Biochemist: The target is the HTH-type transcriptional regulator Xre from Streptococcus.

Target sequence: MSIFSDRLAELRKKRGLTQQQIADELNVNRVTYTNWEKGNREPSFEKLLLLAKYLETTTDDLLGRSVLSIDTVPLPITSFDFSQIENIPLEQYPNLKQAIVLEYMRHGTRSTQLLQEITKKYHLNKQQIKLLKEIIEDTKSAFVNEF

Starting minibinder: SMIEELKKELEFLKKILEKIKEIRDIVRDSHREYNEMVRKSGLSSGEVASLLRIIDRLFEPIKWVVFYHMTNARSLIFNAEMALKKEKEKEAAQ

Co-folded model of the target and the binder:
Amino acid sequence: MSIFSDRLAELRKKRGLTQQQIADELNVNRVTYTNWEKGNREPSFEKLLLLAKYLETTTDDLLGRSVLSIDTVPLPITSFDFSQIENIPLEQYPNLKQAIVLEYMRHGTRSTQLLQEITKKYHLNKQQIKLLKEIIEDTKSAFVNEF
Amino acid sequence: SMIEELKKELEFLKKILEKIKEIRDIVRDSHREYNEMVRKSGLSSGEVASLLRIIDRLFEPIKWVVFYHMTNARSLIFNAEMALKKEKEKEAAQ
Repeated sequence: MSIFSDRLAELRKKRGLTQQQIADELNVNRVTYTNWEKGNREPSFEKLLLLAKYLETTTDDLLGRSVLSIDTVPLPITSFDFSQIENIPLEQYPNLKQAIVLEYMRHGTRSTQLLQEITKKYHLNKQQIKLLKEIIEDTKSAFVNEF
Repeated sequence: SMIEELKKELEFLKKILEKIKEIRDIVRDSHREYNEMVRKSGLSSGEVASLLRIIDRLFEPIKWVVFYHMTNARSLIFNAEMALKKEKEKEAAQ
């Protein structure tokens, strides 16, 4: 029925627990718990937190929020910590390149100006500057190749 | 299901990206056409250089706007693909 009710039942069964066992742990009667799994009723916020703790998961997992993945708001350049540029996860690279494109679109920024501003703000060392320069040049190359 | 919803979102985003690519082609071809028109104009080399600079100034901002939206669409597609991969991994581990 609901994402919550399905996920709750799934997690209980995966842990080999009966409905009575969870009901006892949460100090609710079994009928109340069964109605949560059927989607007929919802737990209080207090009971939701206890369920997440007992089932060793998060409230986001139980409510299904963790599967909503589309980021409709572009990340600005300021959302990245360039003092850790060598540790930026590979999955963040499209967002980082998008942030660089946004800077070019909004400001007509020269690449030397962008490089200098970030270098100064984050006190980058020579290797970090080299990495940043490569990312900026890759972004500019992609622009040239697209047109 | 969550997997089915993510697949639908991904397909829609890919269609949007393809439309933005059509716009990219129009901008690229128009810029090229105006450059050729100036080069074939019979004007002096100094006048040609000046007009080409003006045409670049008119088209470059448009190109960056189109490129921005292409990279934005690509970022959304990447995020949806990663979410779909994670959901499939959750299902396979059951």

Structural biologist: Every structure and outcome here is a computed prediction, unconfirmed by experiment.

Biochemist: The first step puts glycine in place of the binder's Ser1. Should I worry about binding?

Structural biologist: No, predicted binding is about the same. The pose shifts, but neither residue at this loop position keeps contact with the target. The starting design remains the incumbent, our best so far.

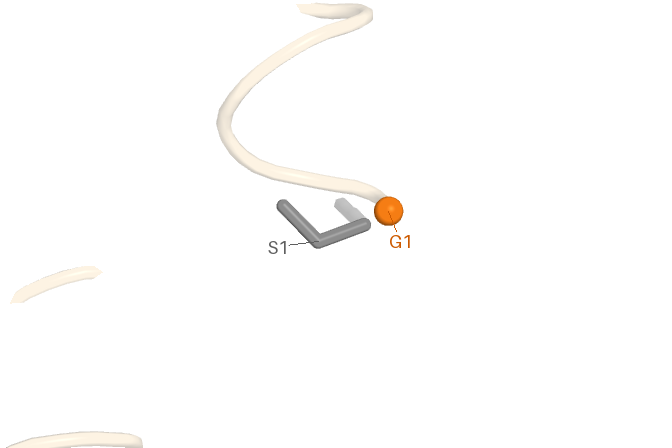
Glycine in place of Ser1, with old in gray and new in orange; target residues, otherwise blue, are too distant to appear. The close-ups each come from a single predicted structure, whose polar contacts are dashed; only those that persist from model to model count as bonds in the text.

Biochemist: Does methionine in place of Tyr68 beat the incumbent?

Structural biologist: No, it is predicted to be a poorer binder. The tyrosine, on the binder's second helix, lies against the target's Pro74, Gln98, Val101, Leu102 and Met105. Flexible methionine may fit this partly polar patch less well, though the variant has no reliable pose to inspect.

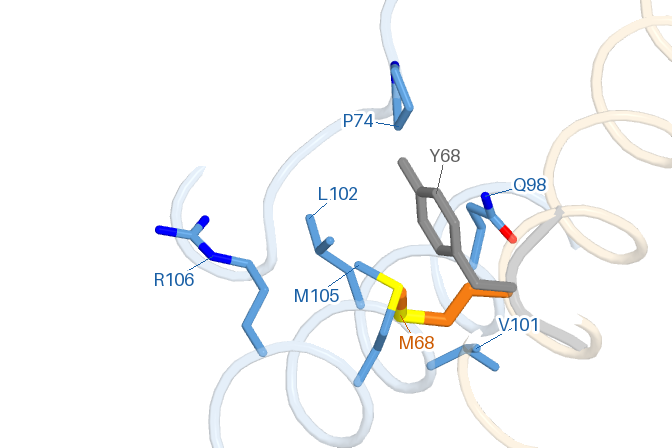
Methionine in place of Tyr68, overlaid on the earlier pose near target Gln98, Val101 and Met105.

Biochemist: Should tryptophan in place of Met2, with valine in place of Trp64, go into affinity maturation?

Structural biologist: No, the pair probably undermines predicted binding. Binder position 2 lets go of target Val67, while the small valine keeps target Tyr104, Met105 and Phe143 but loses Val101. Either loss could matter.

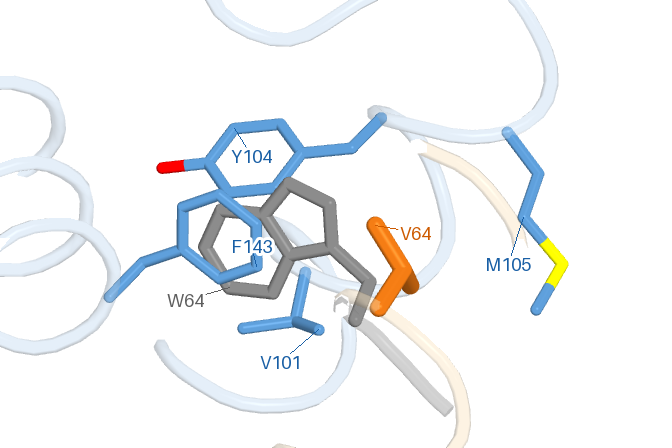
Valine in place of Trp64, beside target Val101, Tyr104, Met105 and Phe143.

Biochemist: Before I order valine in place of Lys63 with serine in place of Tyr68, is it better or worse?

Structural biologist: Worse; predicted binding drops sharply. Lys63 normally rests on the target's Phe143 and Phe147, and Tyr68 covers the patch around target Val101. Shortening both may remove too much packing, but the variant cannot be placed with confidence.

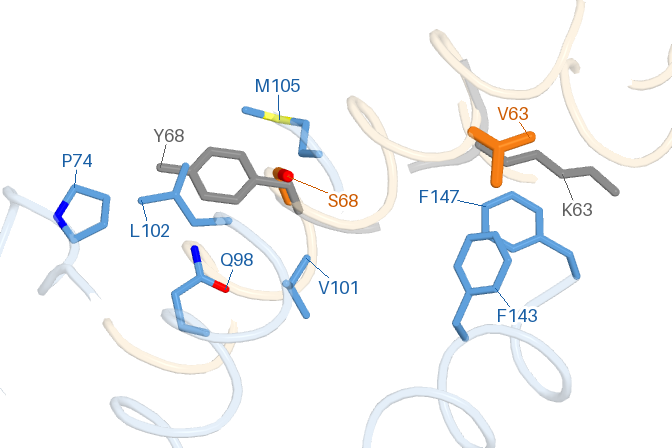
Valine in place of Lys63 and serine in place of Tyr68, overlaid on the earlier pose near target Val101, Phe143 and Phe147.

Biochemist: Would lysine in place of Leu76 make the binder better?

Structural biologist: Yes, predicted binding improves, and this becomes the incumbent. The second-helix leucine touches only target Ile70. Lysine packs against both Ser69 and Ile70 and makes backbone hydrogen bonds with them, while the binder's Glu9 also bonds to their backbone. That exposed stretch seems to suit a long side chain with a polar tip.

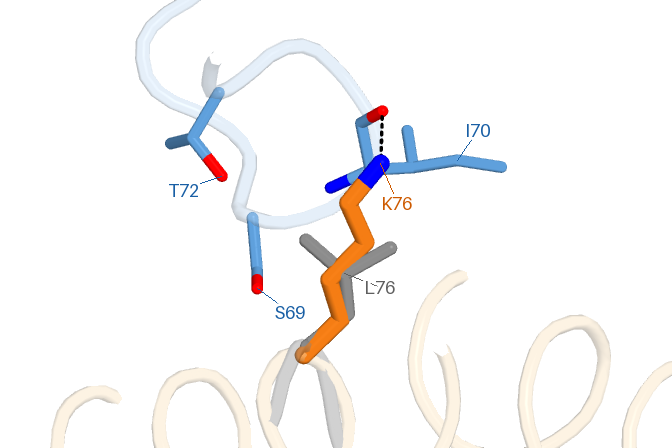
Lysine in place of Leu76, beside target Ser69, Ile70 and Thr72.

Biochemist: Could leucine in place of Lys63, with valine in place of Trp64, wreck binding?

Structural biologist: Yes, binding is predicted to worsen greatly. The binder sits differently, with leucine on target Met105 and Phe147, and valine over by target Pro74 and Gln98. Both positions abandon target Phe143, suggesting that the original pair helps align the helix.

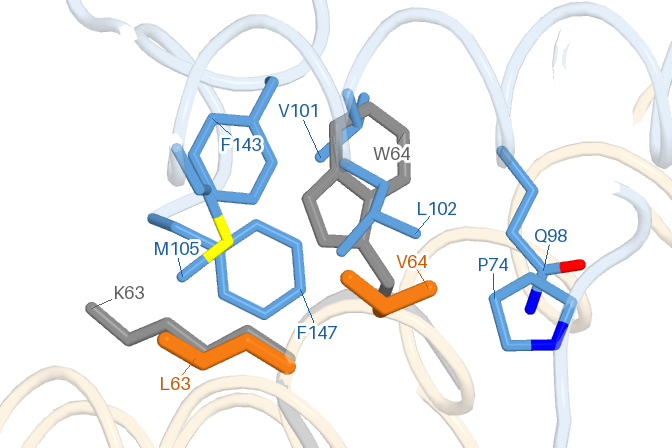
Leucine in place of Lys63 and valine in place of Trp64, with target Pro74, Gln98, Met105 and Phe147.

Biochemist: Is the version with asparagine in place of Val65 a better binder?

Structural biologist: No, they are predicted to be on par, so valine stays. Either side chain leans on target Met105 from the second helix, so this contact appears to tolerate some polarity.

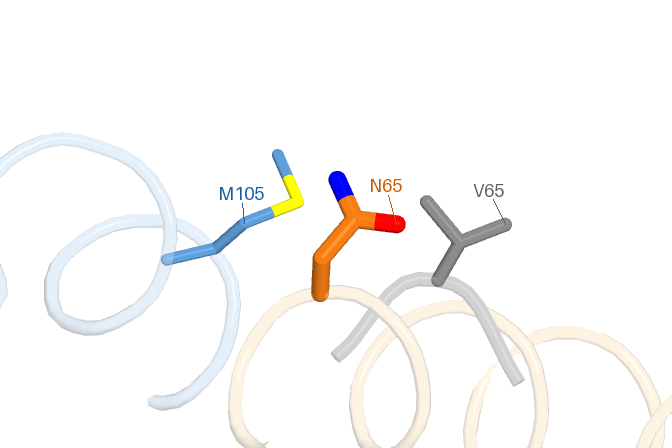
Asparagine in place of Val65, beside target Met105.

Biochemist: Does phenylalanine in place of Trp64 belong in the maturation round?

Structural biologist: No, it is expected to undermine binding severely. Tryptophan spans the target's Val101, Tyr104 and Phe143, whereas phenylalanine yields no dependable pose. Aromatic character alone seems insufficient, and the larger double ring may be what matters.

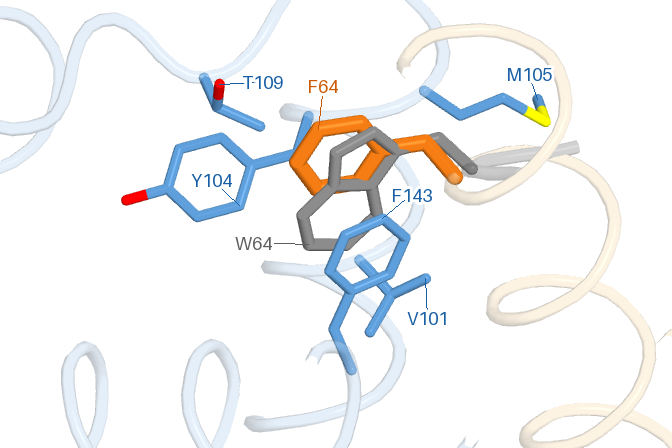
Phenylalanine in place of Trp64, overlaid on the earlier pose near target Val101, Tyr104 and Phe143.

Biochemist: If I order tyrosine in place of Trp64 with arginine in place of Phe67, should I expect better or worse?

Structural biologist: Far worse predicted binding, with no convincing placement. Phe67 normally nestles against the target's Val101, Ala142, Phe143 and Glu146. Burying a charge there could be costly, as could shrinking Trp64, and this step cannot separate the two.

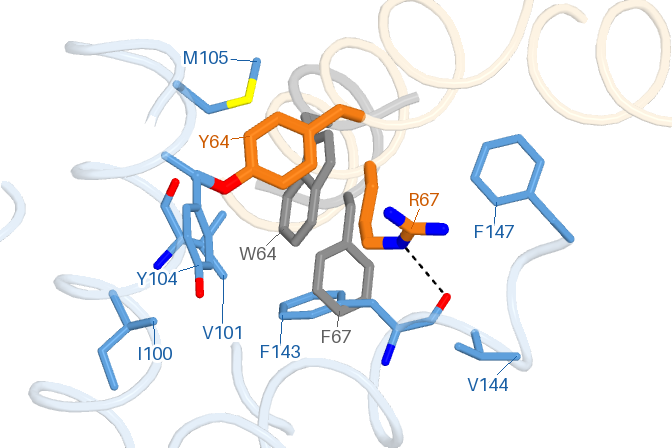
Tyrosine in place of Trp64 and arginine in place of Phe67, with target Val101, Tyr104 and Phe143.

Biochemist: Would tryptophan in place of Phe67, plus leucine in place of Asn79, help?

Structural biologist: No, the prediction looks much worse. Tryptophan adds target Thr139 and Phe147, and leucine reaches target Val67 and Glu91, where asparagine only grazes Ser69. But the pose shifts, and the binder's Glu9 loses its bonds to target Ser69 and Ile70, which may outweigh the added packing.

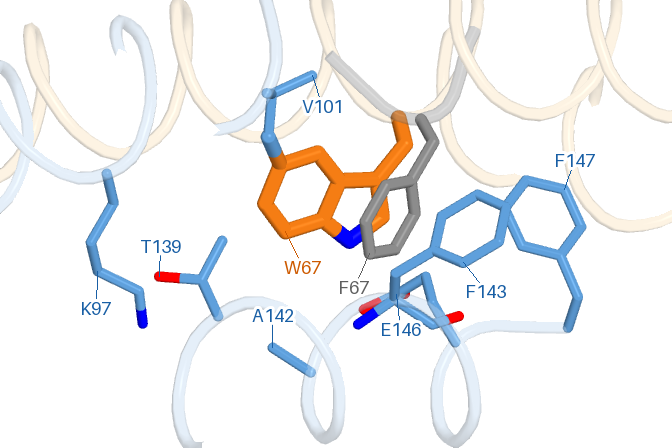
Tryptophan in place of Phe67, among target Val101, Thr139, Phe143 and Phe147.

Biochemist: Should isoleucine in place of Phe67 worry me?

Structural biologist: Yes, binding is predicted to fall steeply, and no trustworthy pose emerges. A branched side chain presumably cannot reproduce the flat ring's fit against target Val101, Ala142 and Phe143, despite being hydrophobic.

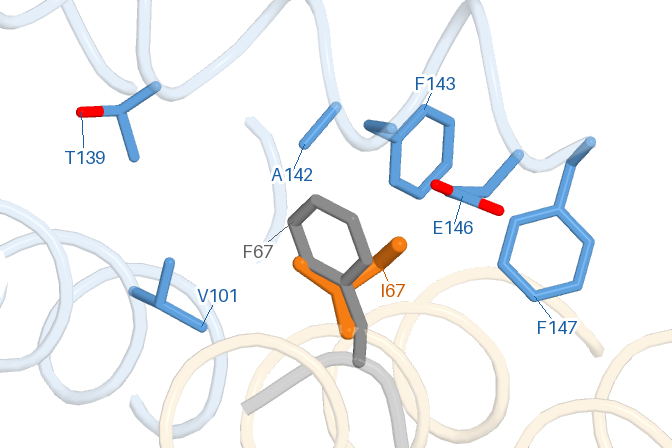
Isoleucine in place of Phe67, among target Val101, Ala142 and Phe143.

Biochemist: Does isoleucine in place of Arg24 improve on the incumbent?

Structural biologist: No, it is modelled as a far poorer binder, with an uncertain pose. From the first helix, arginine forms a salt bridge with target Glu146, bonds to its backbone and lies against Phe147. Isoleucine lacks both the charge and the reach, which plausibly explains the loss.

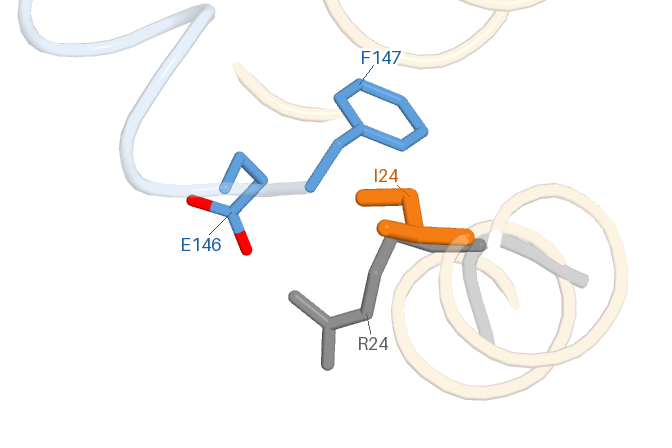
Isoleucine in place of Arg24, overlaid on the earlier pose near target Glu146 and Phe147.

Biochemist: Should tyrosine in place of Asn79 and arginine in place of Lys90 go into maturation?

Structural biologist: Yes, together they boost predicted binding, and both join the incumbent. Where asparagine hardly reaches the target, tyrosine packs against its Pro94 and Asn95, hydrogen-bonding to Asn95 and the Glu91 backbone. Arginine, replacing a lysine without lasting contacts, forms a salt bridge with target Glu10, though near the like-charged Arg7. Either mutation could carry the gain.

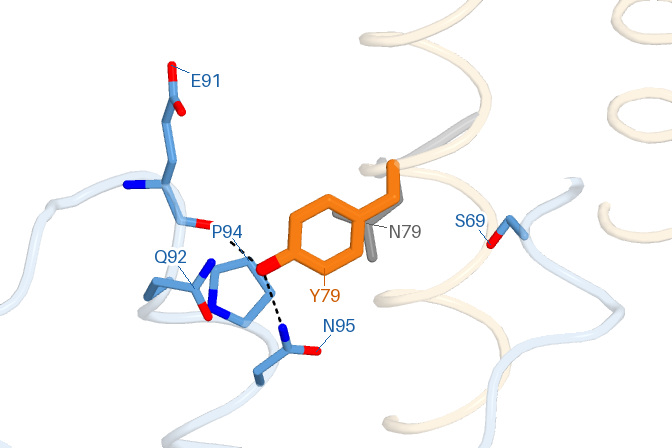
Tyrosine in place of Asn79, beside target Glu91, Pro94 and Asn95.

Biochemist: I might order arginine in place of His69, with leucine in place of both Tyr79 and Met82. Better or worse?

Structural biologist: Worse; computed binding drops heavily. Binder position 69 has no stable contact either way. The tyrosine's hydrogen bonds and the methionine's packing against target Glu91 disappear, with both leucines merely brushing that residue. The pose also shifts, and binder Glu9 loses its bonds to the target backbone.

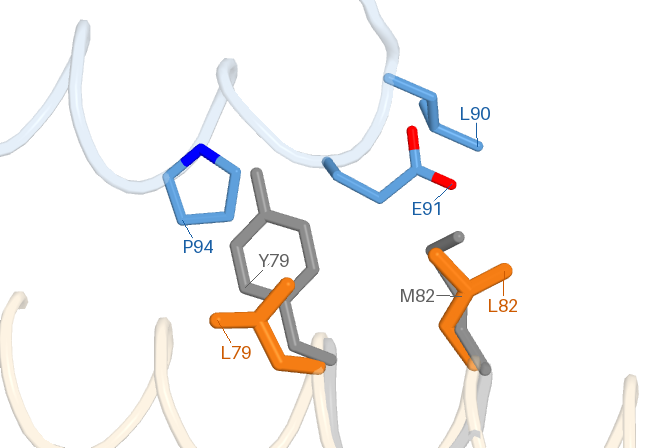
Leucine in place of both Tyr79 and Met82, near target Leu90, Glu91 and Pro94.

Biochemist: Would lysine in place of Arg24, with phenylalanine in place of Trp64, be an improvement?

Structural biologist: No, predicted binding looks far worse. Lysine keeps the salt bridge to target Glu146 but loses the backbone bond. Phenylalanine trades target Val101 and Met105 for Gly108 and Thr109. Since that mutation is so damaging alone, lysine's share is unclear.

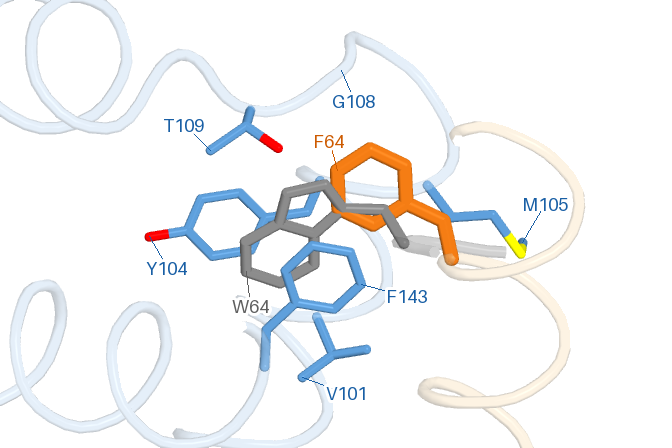
Phenylalanine in place of Trp64, with target Tyr104, Gly108, Thr109 and Phe143.

Biochemist: Should I worry about glutamate in place of Tyr68, leucine in place of Met70 and asparagine in place of Ser75?

Structural biologist: No, they are predicted to enhance binding, and all three enter the incumbent. Glutamate keeps the packing against target Val101, Leu102 and Met105 and hydrogen-bonds to Gln98. Leucine, like methionine, rests on target Glu146. Asparagine bonds to the backbone of target Pro94, which serine only skims. The new bonds may outweigh losses elsewhere, including binder Arg24's backbone bond, but no single mutation can take the credit.

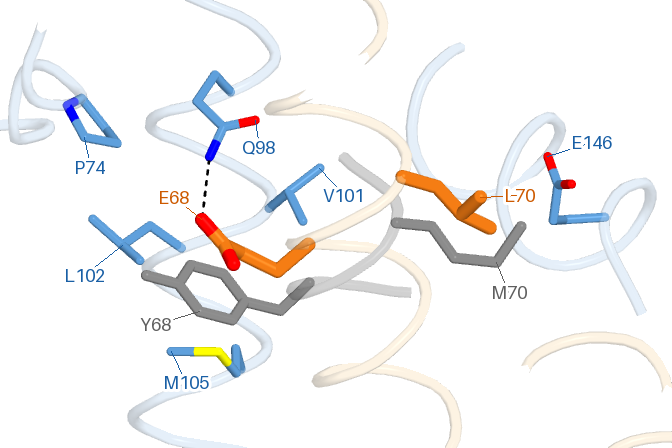
Glutamate in place of Tyr68 and leucine in place of Met70, with target Gln98, Val101, Met105 and Glu146.

Biochemist: Is the binder better with methionine in place of Trp64, valine in place of Asn72 and glutamine in place of Lys76?

Structural biologist: No, it is predicted to be much poorer. Methionine retains only target Met105, valine loses a backbone hydrogen bond with target Gln98, and glutamine gives up lysine's bonds to target Ser69 and Thr72. Binder Glu9 also releases Ser69, so the damage may be spread across several sites.

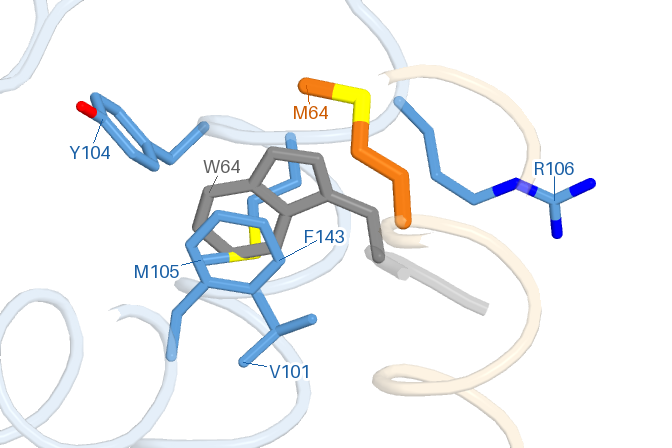
Methionine in place of Trp64, beside target Val101, Tyr104, Met105 and Phe143.

Biochemist: Which design comes out best overall?

Structural biologist: The incumbent carrying Glu68, Leu70, Asn75, Lys76, Tyr79 and Arg90. Its interface is confidently modelled, and it is predicted to bind far better than the starting design.

Final sequence: SMIEELKKELEFLKKILEKIKEIRDIVRDSHREYNEMVRKSGLSSGEVASLLRIIDRLFEPIKWVVFEHLTNARNKIFYAEMALKKEKEREAAQ

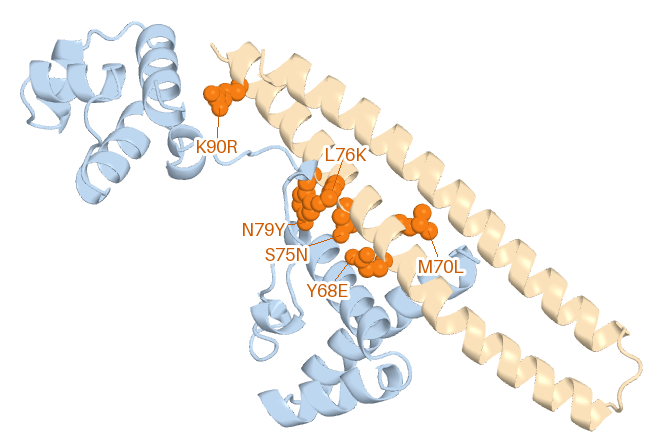
The final complex, with the target pale blue, the binder pale orange and side chains that differ from the start as orange spheres.

Biochemist: What does this target want from a binder?

Structural biologist: The predictions favor an aromatic core of binder Trp64 and Phe67 against the target surface around Val101 and Phe143. Beside it, they favor positive charge, with binder Arg24 and Arg74 pairing with target Glu146.

Further along, they favor side chains that both pack and hydrogen-bond: binder Lys76 and Glu9 at target Ser69 and Ile70, and binder Tyr79 and Asn75 around target Pro94. Binder position 68 accommodates tyrosine or glutamate, both polar-tipped, better than methionine. The support for Glu68, Asn75 and Tyr79 comes only from combined mutations, while binder positions 1 and 65 tolerate the changes tried.

The predictions argue against shrinking Trp64, replacing Phe67 even with another hydrophobic residue, or putting a short nonpolar side chain at binder position 24. They also disfavor combinations that add packing while pulling binder Glu9 off the target backbone.